User: The target is an ADP-ribosylation factor family protein: MYHLAKSLYLYATSKEEYSVLLLGLDNAGKTTLLSQIKAFYLPRPDGAPAPNPGKTVPTVGQNVATIPLPDMYLKIWDVGGQISMRGLWQSYYASCHAIIFVVDSTDVGQDPDITRLPSSASRRPSSASGPSGNNPATSPSPSFSEQMAGINAASDFGRLDECRQVLESVLQSADVAGVPILVLANKQDREDCVEVVRIKEGFVRRVFEGEKGGGVRDSRVLPVSALLGSGVQEAVEWVRSRVKWNKEGRPPVMK

The starting design is an 82-residue minibinder: NREELEKLMEEFMKEMDKRMKDHFKRFFRFLESPDEDEEDKFEGEREREFMIKEFIEMMKIFFIVFIVMIIELEEEEEKEKQ

The two are predicted to dock like this:
């Protein structure tokens, strides 16, 4: 019967819709990242120029994009990262299937958990280690100007602490229990960025393995440059696979 | 009628081809990723297992739809003889 074949065809070819929540501090690059995702995956009208990813403003409310993939739609919610907007995040938690948490790799300051980790090129010897900070020797008596610069650098230390507190609050919400989380180390195009391995080991792992890390979930840390678009496709592919694998725990909307 | 079924079958075969190509592209991209440590190796084994499971489920569904379409085409052909 034609109606049965058509019904099965529509069922078999329908695309599941998964909601993805794009989180992170203000100026982490969430809006630029979303613009790049849209540029890679949405058809552009009639010769329109590519969006300019370097000209974004802080997100005050929300931006949403539905990304068509061959087997699904990813509905990506970019909710503002300013402290006044973070209360809105919880309204999206119960309905999301994955979280992308964006970290500014250039705004880690002088966090000792990151600055003490060896780079991939400079491994810390276990038995011969001096102070873990890598820079035990300092200049003799810094000038007043250098002292004031050091004080200002220490005050910038709180952005990674703020980022940690935000990520911990997300992980402890029961509404996102078991939700896959992709942490993106953004701004890897910058010379002043911290290497991904340091962000993974010194920040992300410590949060996830800490007492506020929550339960078991799929997670990963990937390097990206939202400005250049590098790493964007790998990020989307990770999310695409993990929302499908978690389908029994968090079923999609059928379209 | 038969023309509508043939068009539907053509669209189904096109969609199936698109999804098969996408699945193989994803699978080969996974195979090209280097394993850097034990965590990456464990994650790669999990990923392969899920991709195989996903492929099998996709093929089951496409096979069922294809069989139903063949049966309905044969029924329409018999109606046209009468």
């Amino acid at each position: 019967m034609y109606h049965l074949a058509k019904s099965l065809y529509l069922y078999a070819t329908s695309k599941e819709e998964y909601s993805v929540l794009l989180l992170g501090l203000d100026n982490a690059g969430k809006t630029t990242l979303l613009s790049q995702i849209k540029a890679f995956y949405l058809p552009r009208p009639d010769g329109a120029p590519a969006p300019n990813p370097g000209k974004t403003v802080p997100t005050v409310g929300q931006n949403v994009a539905t990304i068509p993939l061959p087997d699904m739609y990813l509905k990506i919610w970019d909710v503002g990262g300013q402290i006044s907007m973070r209360g809105l995040w919880q309204s999206y938690y119960a309905s999301c299937h994955a979280i992308i948490f964006v970290v500014d790799s250039t705004d880690v300051g002088q966090d000792p958990d990151i600055t003490r980790l060896p780079s991939s090129a400079s491994r810390r010897p276990s038995s011969a280690s001096g102070p873990s900070g890598n820079n035990p020797a300092t200049s003799p008596s810094p000038s007043f100007s250098e002292q004031m610069a050091g004080i200002n650098a220490a005050s910038d230390f709180g952005r990674l602490d703020e980022c940690r507190q935000v990520l911990e609050s997300v992980l402890q919400s029961a509404d996102v229990a078991g939700v896959p989380i992709l942490v993106l180390a953004n701004k890897q195009d910058r010379e002043d960025c911290v290497e991904v391995v340091r962000i993974k080991e010194g920040f992300v792992r410590r949060v996830f393995e800490g007492e506020k890390g929550g339960g078991v979930r799929d997670s990963r840390v990937l390097p990206v440059s939202a400005l250049l678009g590098s790493g964007v496709q790998e990020a989307v592919e990770w999310v695409r696979s993990r929302v499908k694998w978690n389908k029994e725990g968090r079923p999609p909307v059928m379209k | 009628n038969r023309e509508e079924l043939e068009k539907l079958m053509e669209e189904f075969m096109k969609e199936m081809d698109k999804r098969m190509k996408d699945h193989f592209k994803r699978f080969f991209r996974f195979l090209e990723s280097p394993d850097e440590d034990e965590e990456d190796k464990f994650e790669g084994e999990r990923e392969r297992e899920f991709m195989i499971k996903e492929f099998i489920e996709m093929m089951k569904i496409f096979f069922i739809v294809f069989i139903v379409m063949i049966i309905e085409l044969e029924e329409e052909e018999e109606k046209e003889k009468q």

Where do they meet?

Advisor: The binder's two helices span two target patches. Binder Leu8, Phe12, Val65 and Val68 rest against the target's N-terminal helix, while charged binder residues face the target's C-terminal region around Arg240, Arg242 and Lys244. Target Pro70 and Asp71 lie between. All structures and binding outcomes here are predictions, with no measurements behind them.

User: Call the best design so far the template. The first round makes the binder mutations Glu43→Asp and Glu75→Arg. Is this a weaker or stronger partner?

Advisor: Glu43 forms a salt bridge with target Arg242, and Glu75 grazes target Met1. The variant is predicted to be neither, so the template stays. The shorter Asp43 loses the bridge and Arg75 leans on Met1; these changes may be minor or may cancel.

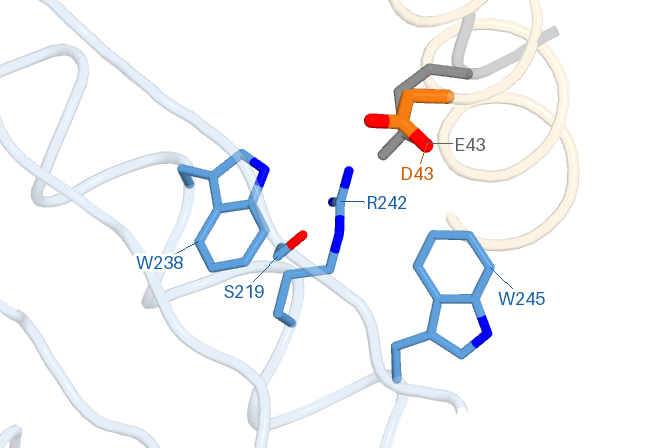
Glu43→Asp near target Ser219 and Arg242, with the old side chain gray, the new one orange and target residues blue. The close-ups each come from a single predicted structure, whose polar contacts are dashed; the text follows the consensus of the predictions, so the two can differ.

User: Is Phe50→Tyr with Glu54→Leu an upgrade or a downgrade?

Advisor: Phe50 rests on target Trp245, and Glu54 pairs with target Lys244 near target Asp71. The prediction is a large downgrade, and both are dropped. The variant cannot be placed reliably, so its contacts are unknown. Burying a hydroxyl or losing the salt bridge could be responsible.

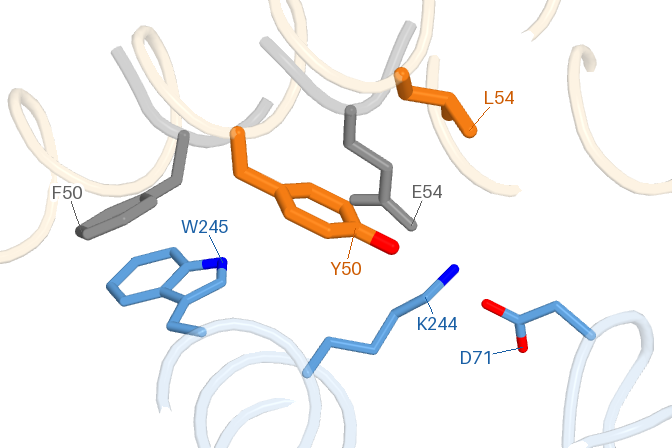
Phe50→Tyr and Glu54→Leu, overlaid on the earlier pose, with target Asp71, Lys244 and Trp245.

User: Suppose Lys18→Ile, Glu54→Asp and Ile61→Lys are introduced. What happens?

Advisor: Lys18 sits near the like-charged target Lys15, Glu54 bridges to target Lys244, and Ile61 touches target Ala12. Predicted binding improves, and this becomes the template. Ile18 brushes target Pro70, Asp54 still meets Lys244, and Lys61 touches target Tyr11 as well as Ala12. Binder Arg19 gains a hydrogen bond to Pro70's backbone. Less charge repulsion may help, though no mutation can be credited alone.

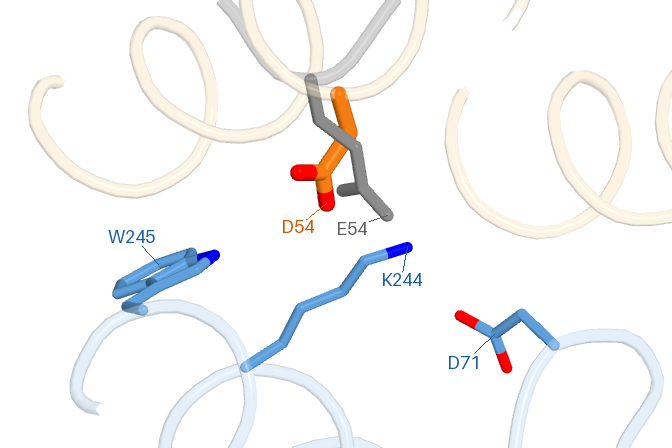
Glu54→Asp with target Asp71, Lys244 and Trp245.

User: Do Ser33→Leu, Glu43→Ser and Glu72→Phe leave the target more firmly bound?

Advisor: Ser33, in the binder's loop, has no lasting contact; Glu43 pairs with target Arg242; Glu72 touches target Met1 and hydrogen-bonds to target Tyr2's backbone. The modelled hold is about as firm, so the template stands. Leu33 stays free, Ser43 hydrogen-bonds to Arg242, and Phe72 covers target Met1, Leu4 and Ala5, perhaps an even exchange.

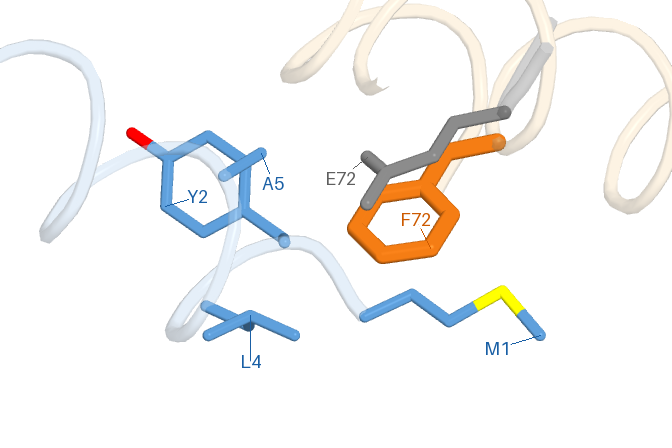
Glu72→Phe with target Met1, Tyr2, Leu4 and Ala5.

User: Is Ser33→Met alone, at that free loop position, predicted to be an improvement?

Advisor: No, roughly equal, and it is not kept. Met33 finds no stable partner either, which probably leaves its hydrophobic side chain little to contribute.

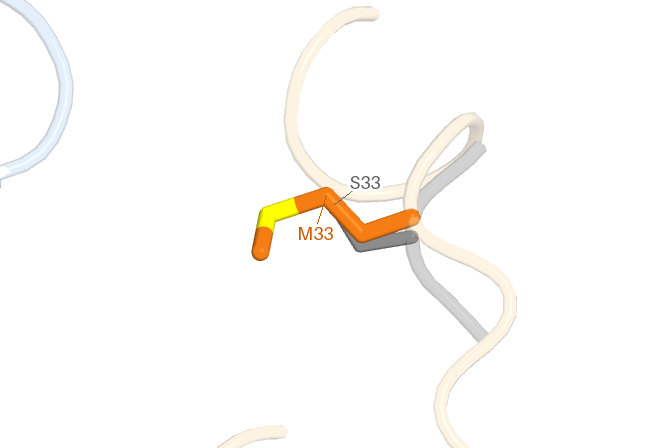
Ser33→Met, with no target residue close enough to draw.

User: Do Arg19→Tyr, Phe62→His and Met69→Gln make a weaker or stronger partner?

Advisor: Arg19 hydrogen-bonds to the backbones of target Thr13 and Pro70, while Phe62 and Met69 touch target Ala12 and Tyr9. Much weaker, the prediction says, so the template stays. No dependable binding arrangement emerges. Tyrosine probably cannot reproduce arginine's two-way bonding, and the other mutations make hydrophobic contacts more polar; any could matter.

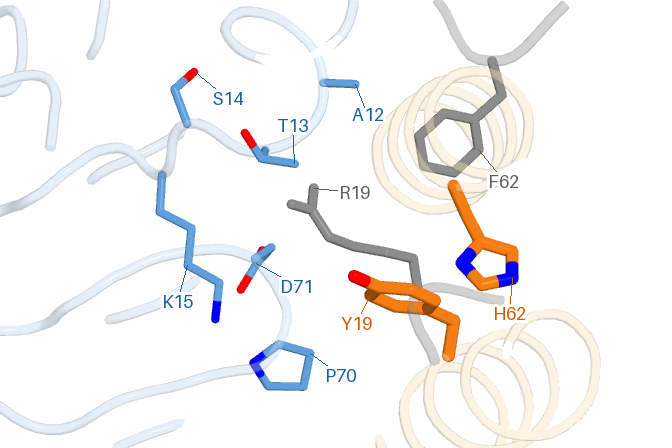
Arg19→Tyr and Phe62→His with target Ala12, Thr13 and Pro70.

User: Glu72 meets target Met1 and Tyr2. Is Glu72→Phe by itself an upgrade or a downgrade?

Advisor: A sideways move in predicted binding, and not adopted. The ring lies against target Met1, Leu4 and Ala5, plausibly just making up for the lost hydrogen bond and binder Val68's lost contact with Leu4.

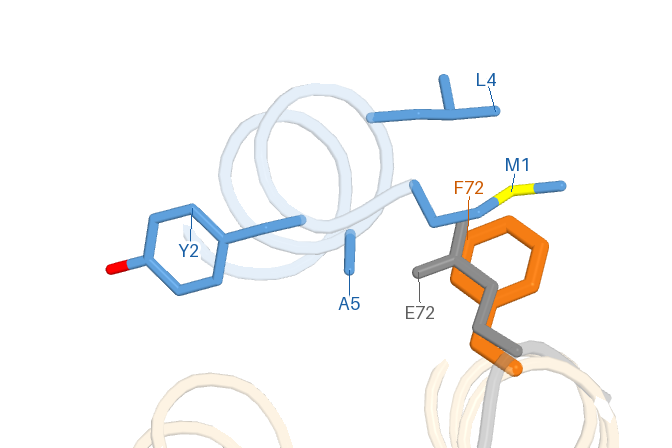
Glu72→Phe beside target Met1, Tyr2, Leu4 and Ala5.

User: Glu39, on the second helix, bridges to target Lys200 and Arg205. What would Glu39→Asp do?

Advisor: Little change is expected, and the template stays. Asp39 keeps both bridges, though near target Glu201's like charge, so the shorter acid seems to serve equally well.

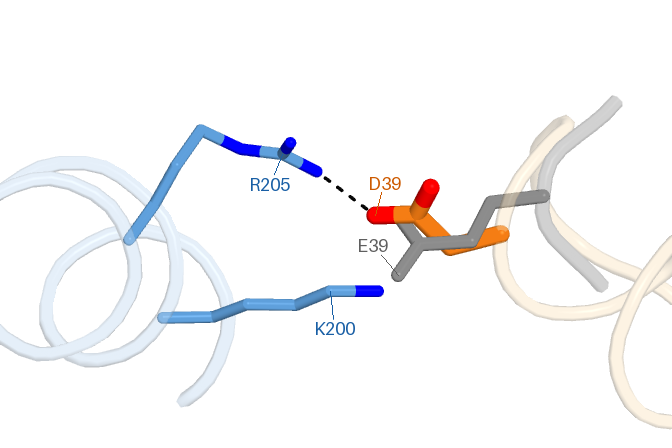
Glu39→Asp with target Lys200 and Arg205.

User: Arg46 pairs with target Asp218, touches target Trp245 and sits near target Arg242. Does Arg46→Asp tighten the hold?

Advisor: No, it is computed to be about as firm, and is not kept. Asp46 only skims Trp245. Losing a salt bridge may be offset by losing the repulsion from Arg242.

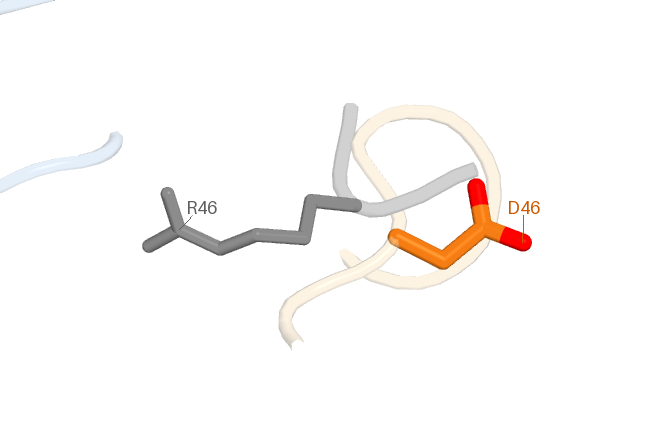
Arg46→Asp, with the old binder overlaid on the new pose and no target residue near enough to draw.

User: Are Glu39→Arg, Glu43→Gly and Glu72→Gln together an improvement?

Advisor: Between them, Glu39 and Glu43 bridge to target Lys200, Arg205 and Arg242, while Glu72 bonds to target Tyr2's backbone. The prediction is roughly equal, leaving the template unchanged. Arg39 and Gly43 disengage, and Gln72 touches only target Met1. These polar links seem dispensable, perhaps because water competes for them.

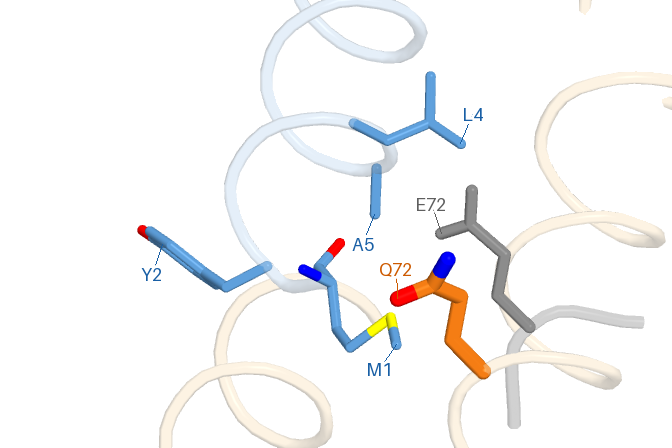
Glu72→Gln with target Met1, Tyr2, Leu4 and Ala5.

User: Is the Glu36→Leu, Glu47→Met variant a weaker or stronger partner?

Advisor: Glu36 is unengaged in the loop, while Glu47 pairs with target Arg242 and touches target Trp245. Stronger, by prediction, and it becomes the template. Leu36 settles on target Val196 and Lys200, and Met47 on target Ser241. Binder Arg26 and Asp40 gain bridges to target Asp71 and Lys200. Leucine may anchor the loop, but its share cannot be separated from methionine's.

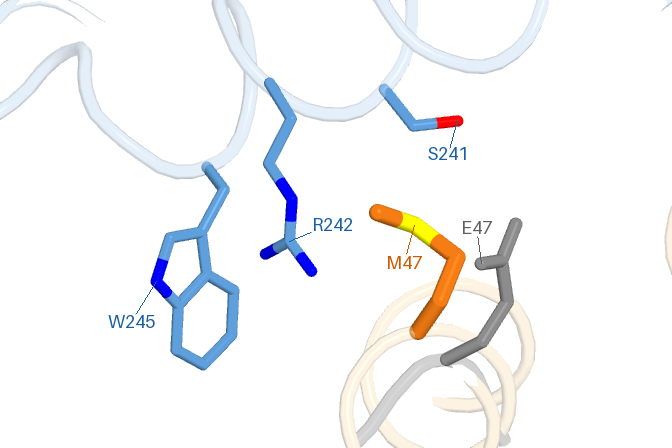
Glu47→Met with target Ser241, Arg242 and Trp245.

User: Suppose the next round brings Arg19→Ala, Asp37→Phe and Glu39→Gln. What happens to binding?

Advisor: Arg19 holds the backbones of target Thr13 and Pro70, and both acids pair with target Lys200 and Arg205. Predicted binding weakens sharply, so none is kept. Ala19 loses contact, Phe37 makes a backbone hydrogen bond with target Arg242, and Gln39 moves to target Ser219 and Arg220. This suggests a displaced loop as well as a lost central anchor.

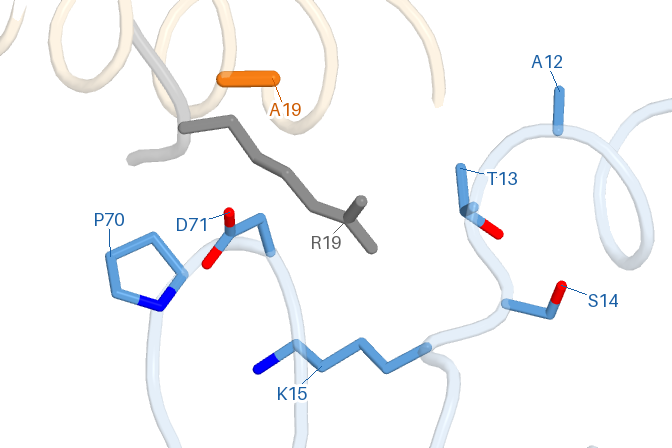
Arg19→Ala with target Thr13, Pro70 and Asp71.

User: Does Glu4→Phe with Arg19→Lys bind more firmly than the template?

Advisor: Glu4 lies against target Tyr2, and Arg19 bonds to target Thr13 and Pro70. No, far less firmly in the prediction, and both are dropped. Phe4 touches target Tyr2 and Lys6; Lys19 touches Pro70 but makes neither backbone bond. Positive charge alone may not replace arginine's branched hydrogen-bonding tip, although Phe4 could share the blame.

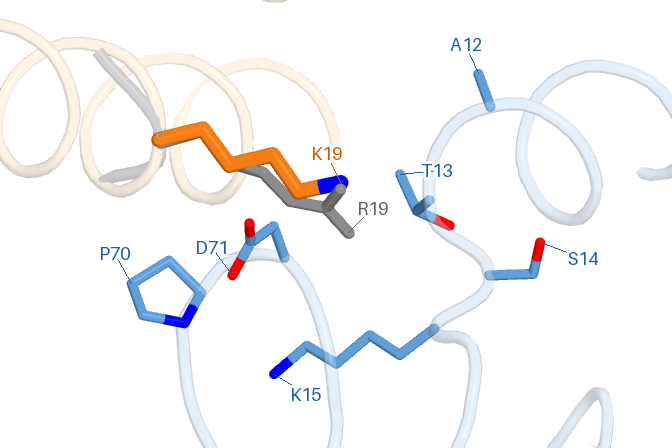
Arg19→Lys with target Thr13, Pro70 and Asp71.

User: Ser33 now grazes target Arg220 and Glu234. Is Ser33→Met an improvement on this template?

Advisor: Yes, a predicted improvement, and it is carried forward. Met33 nestles among target Leu222, Glu234, Glu237 and Trp238, and binder Arg29 gains a bridge to Glu234. The same mutation makes no difference on the earlier template, so the Leu36 and Met47 pair has probably brought the loop within reach of this surface.

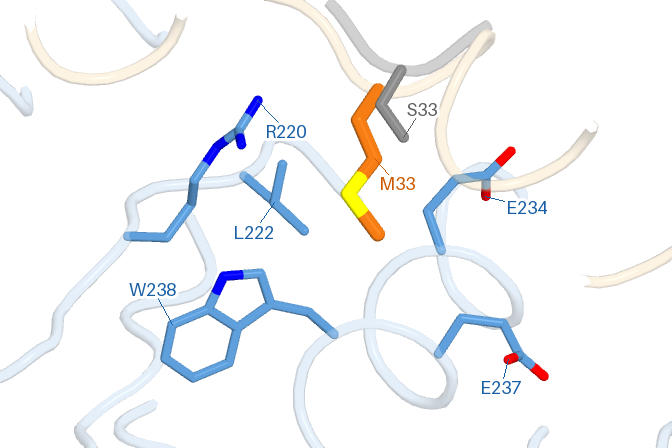
Ser33→Met with target Leu222, Glu234, Glu237 and Trp238.

User: Is Pro34→Phe an upgrade or a downgrade?

Advisor: Pro34, in the loop, rests on target Leu222 and Pro223 and makes a backbone hydrogen bond with target Arg220. A downgrade is predicted, so proline stays. Phe34 merely leans on Arg220, without the bond. Proline's compact, rigid ring probably shapes the loop to fit this strand.

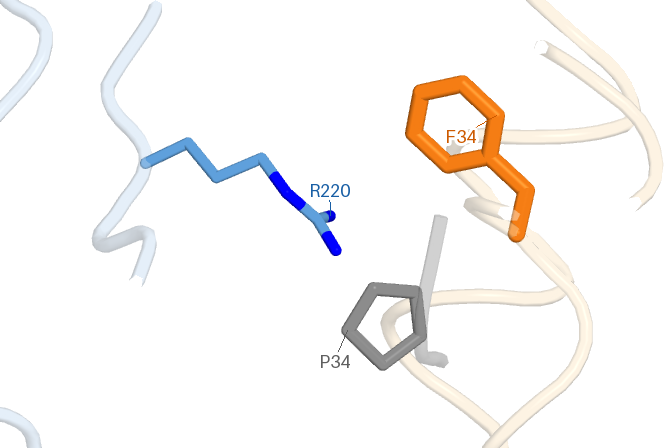
Pro34→Phe with target Arg220, the old binder overlaid on the new pose.

User: Phe30 touches target Trp238, and Leu36 sits among target Val196, Val197, Lys200 and Val221. What would Phe30→His with Leu36→Ala do?

Advisor: Binding is expected to weaken, and the template stands. Neither new residue keeps a lasting contact. Alanine is probably too short for the valine patch, though the more polar histidine may also cost something.

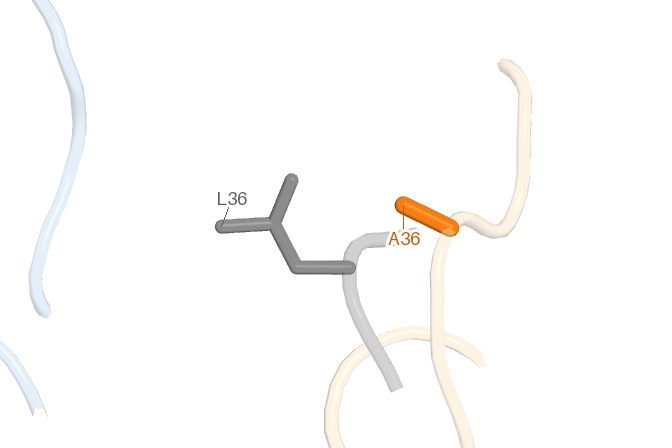
Leu36→Ala, with the old binder overlaid on the new pose and no target residue within drawing range.

User: Do Phe30→Val and Met51→Ile leave the target more firmly bound?

Advisor: Phe30 lies on target Trp238, and Met51 just reaches target Ser241. Yes, more firmly as modelled, making this the template. Both new residues only brush target Glu237, and Ile51 also Ser241, so their own contacts don't explain it. Binder Met47 gains Trp238 and binder Phe50 gains Ser241, suggesting that neighbours settle closer.

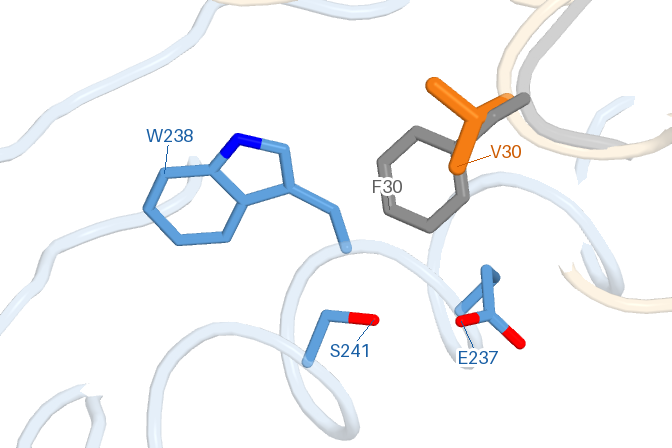
Phe30→Val with target Glu237, Trp238 and Ser241.

User: Are Glu11→Leu, Phe12→Leu and Glu72→Phe an improvement?

Advisor: Glu11 skims target Tyr9, Phe12 presses against it, and Glu72 bonds to the backbones of target Tyr2 and Ala5. No, predicted binding is roughly equal, and the template stays. Both leucines meet Tyr9, and Phe72 covers target Met1, Leu4 and Ala5. The added hydrophobic contact seems only to replace what is lost.

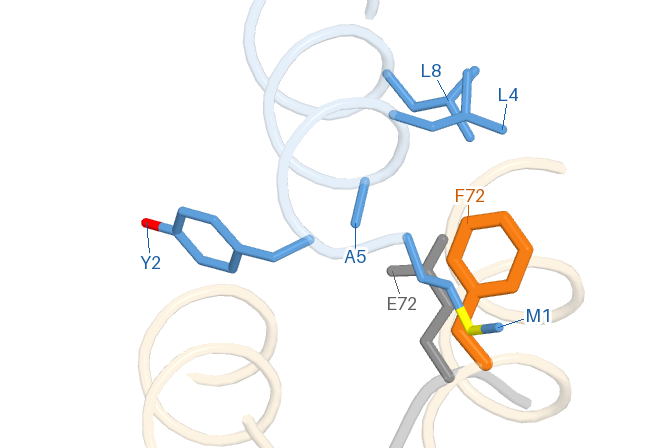
Glu72→Phe with target Met1, Tyr2, Leu4, Ala5 and Leu8.

User: Which design is best overall?

Advisor: The one carrying Lys18→Ile, Phe30→Val, Ser33→Met, Glu36→Leu, Glu47→Met, Met51→Ile, Glu54→Asp and Ile61→Lys. It is predicted to bind far better than the start, with a confidently modelled interface.

Its sequence is: NREELEKLMEEFMKEMDIRMKDHFKRFFRVLEMPDLDEEDKFEGERMREFIIKDFIEMMKKFFIVFIVMIIELEEEEEKEKQ

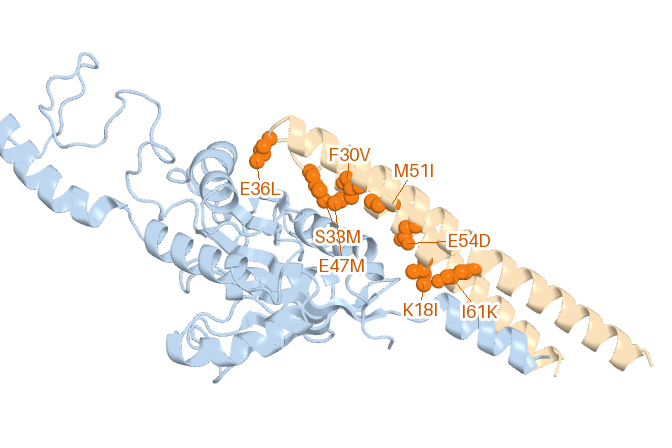
The final complex, with the target pale blue, the binder pale orange and side chains that differ from the start as orange spheres.

User: What does this target want from a binder?

Advisor: The predictions favor a binder loop with hydrophobic anchors: Met33 against target Leu222 and Trp238, a rigid Pro34, and Leu36 on the patch around target Val196. Met33 helps only once Leu36 and Met47 are present. Nearby, the branched Val30 and Ile51 are favored as a pair.

In the middle, they favor binder Arg19 bonding to the backbones of target Thr13 and Pro70. Every variant replacing it fares far worse, though each carries other mutations too. They also favor keeping binder Phe50 on target Trp245 and an acid at binder position 54 beside target Lys244. Along the target's N-terminal helix, the best design retains hydrophobic Leu8, Phe12, Phe62, Val65 and Val68.

The predictions argue against phenylalanine at binder position 34, and against combinations that strip away hydrophobic contacts or Arg19's hydrogen bonds. Binder positions 39, 43, 46 and 72 accept quite different side chains without gain, so a modelled salt bridge or hydrogen bond need not be one that carries the interface.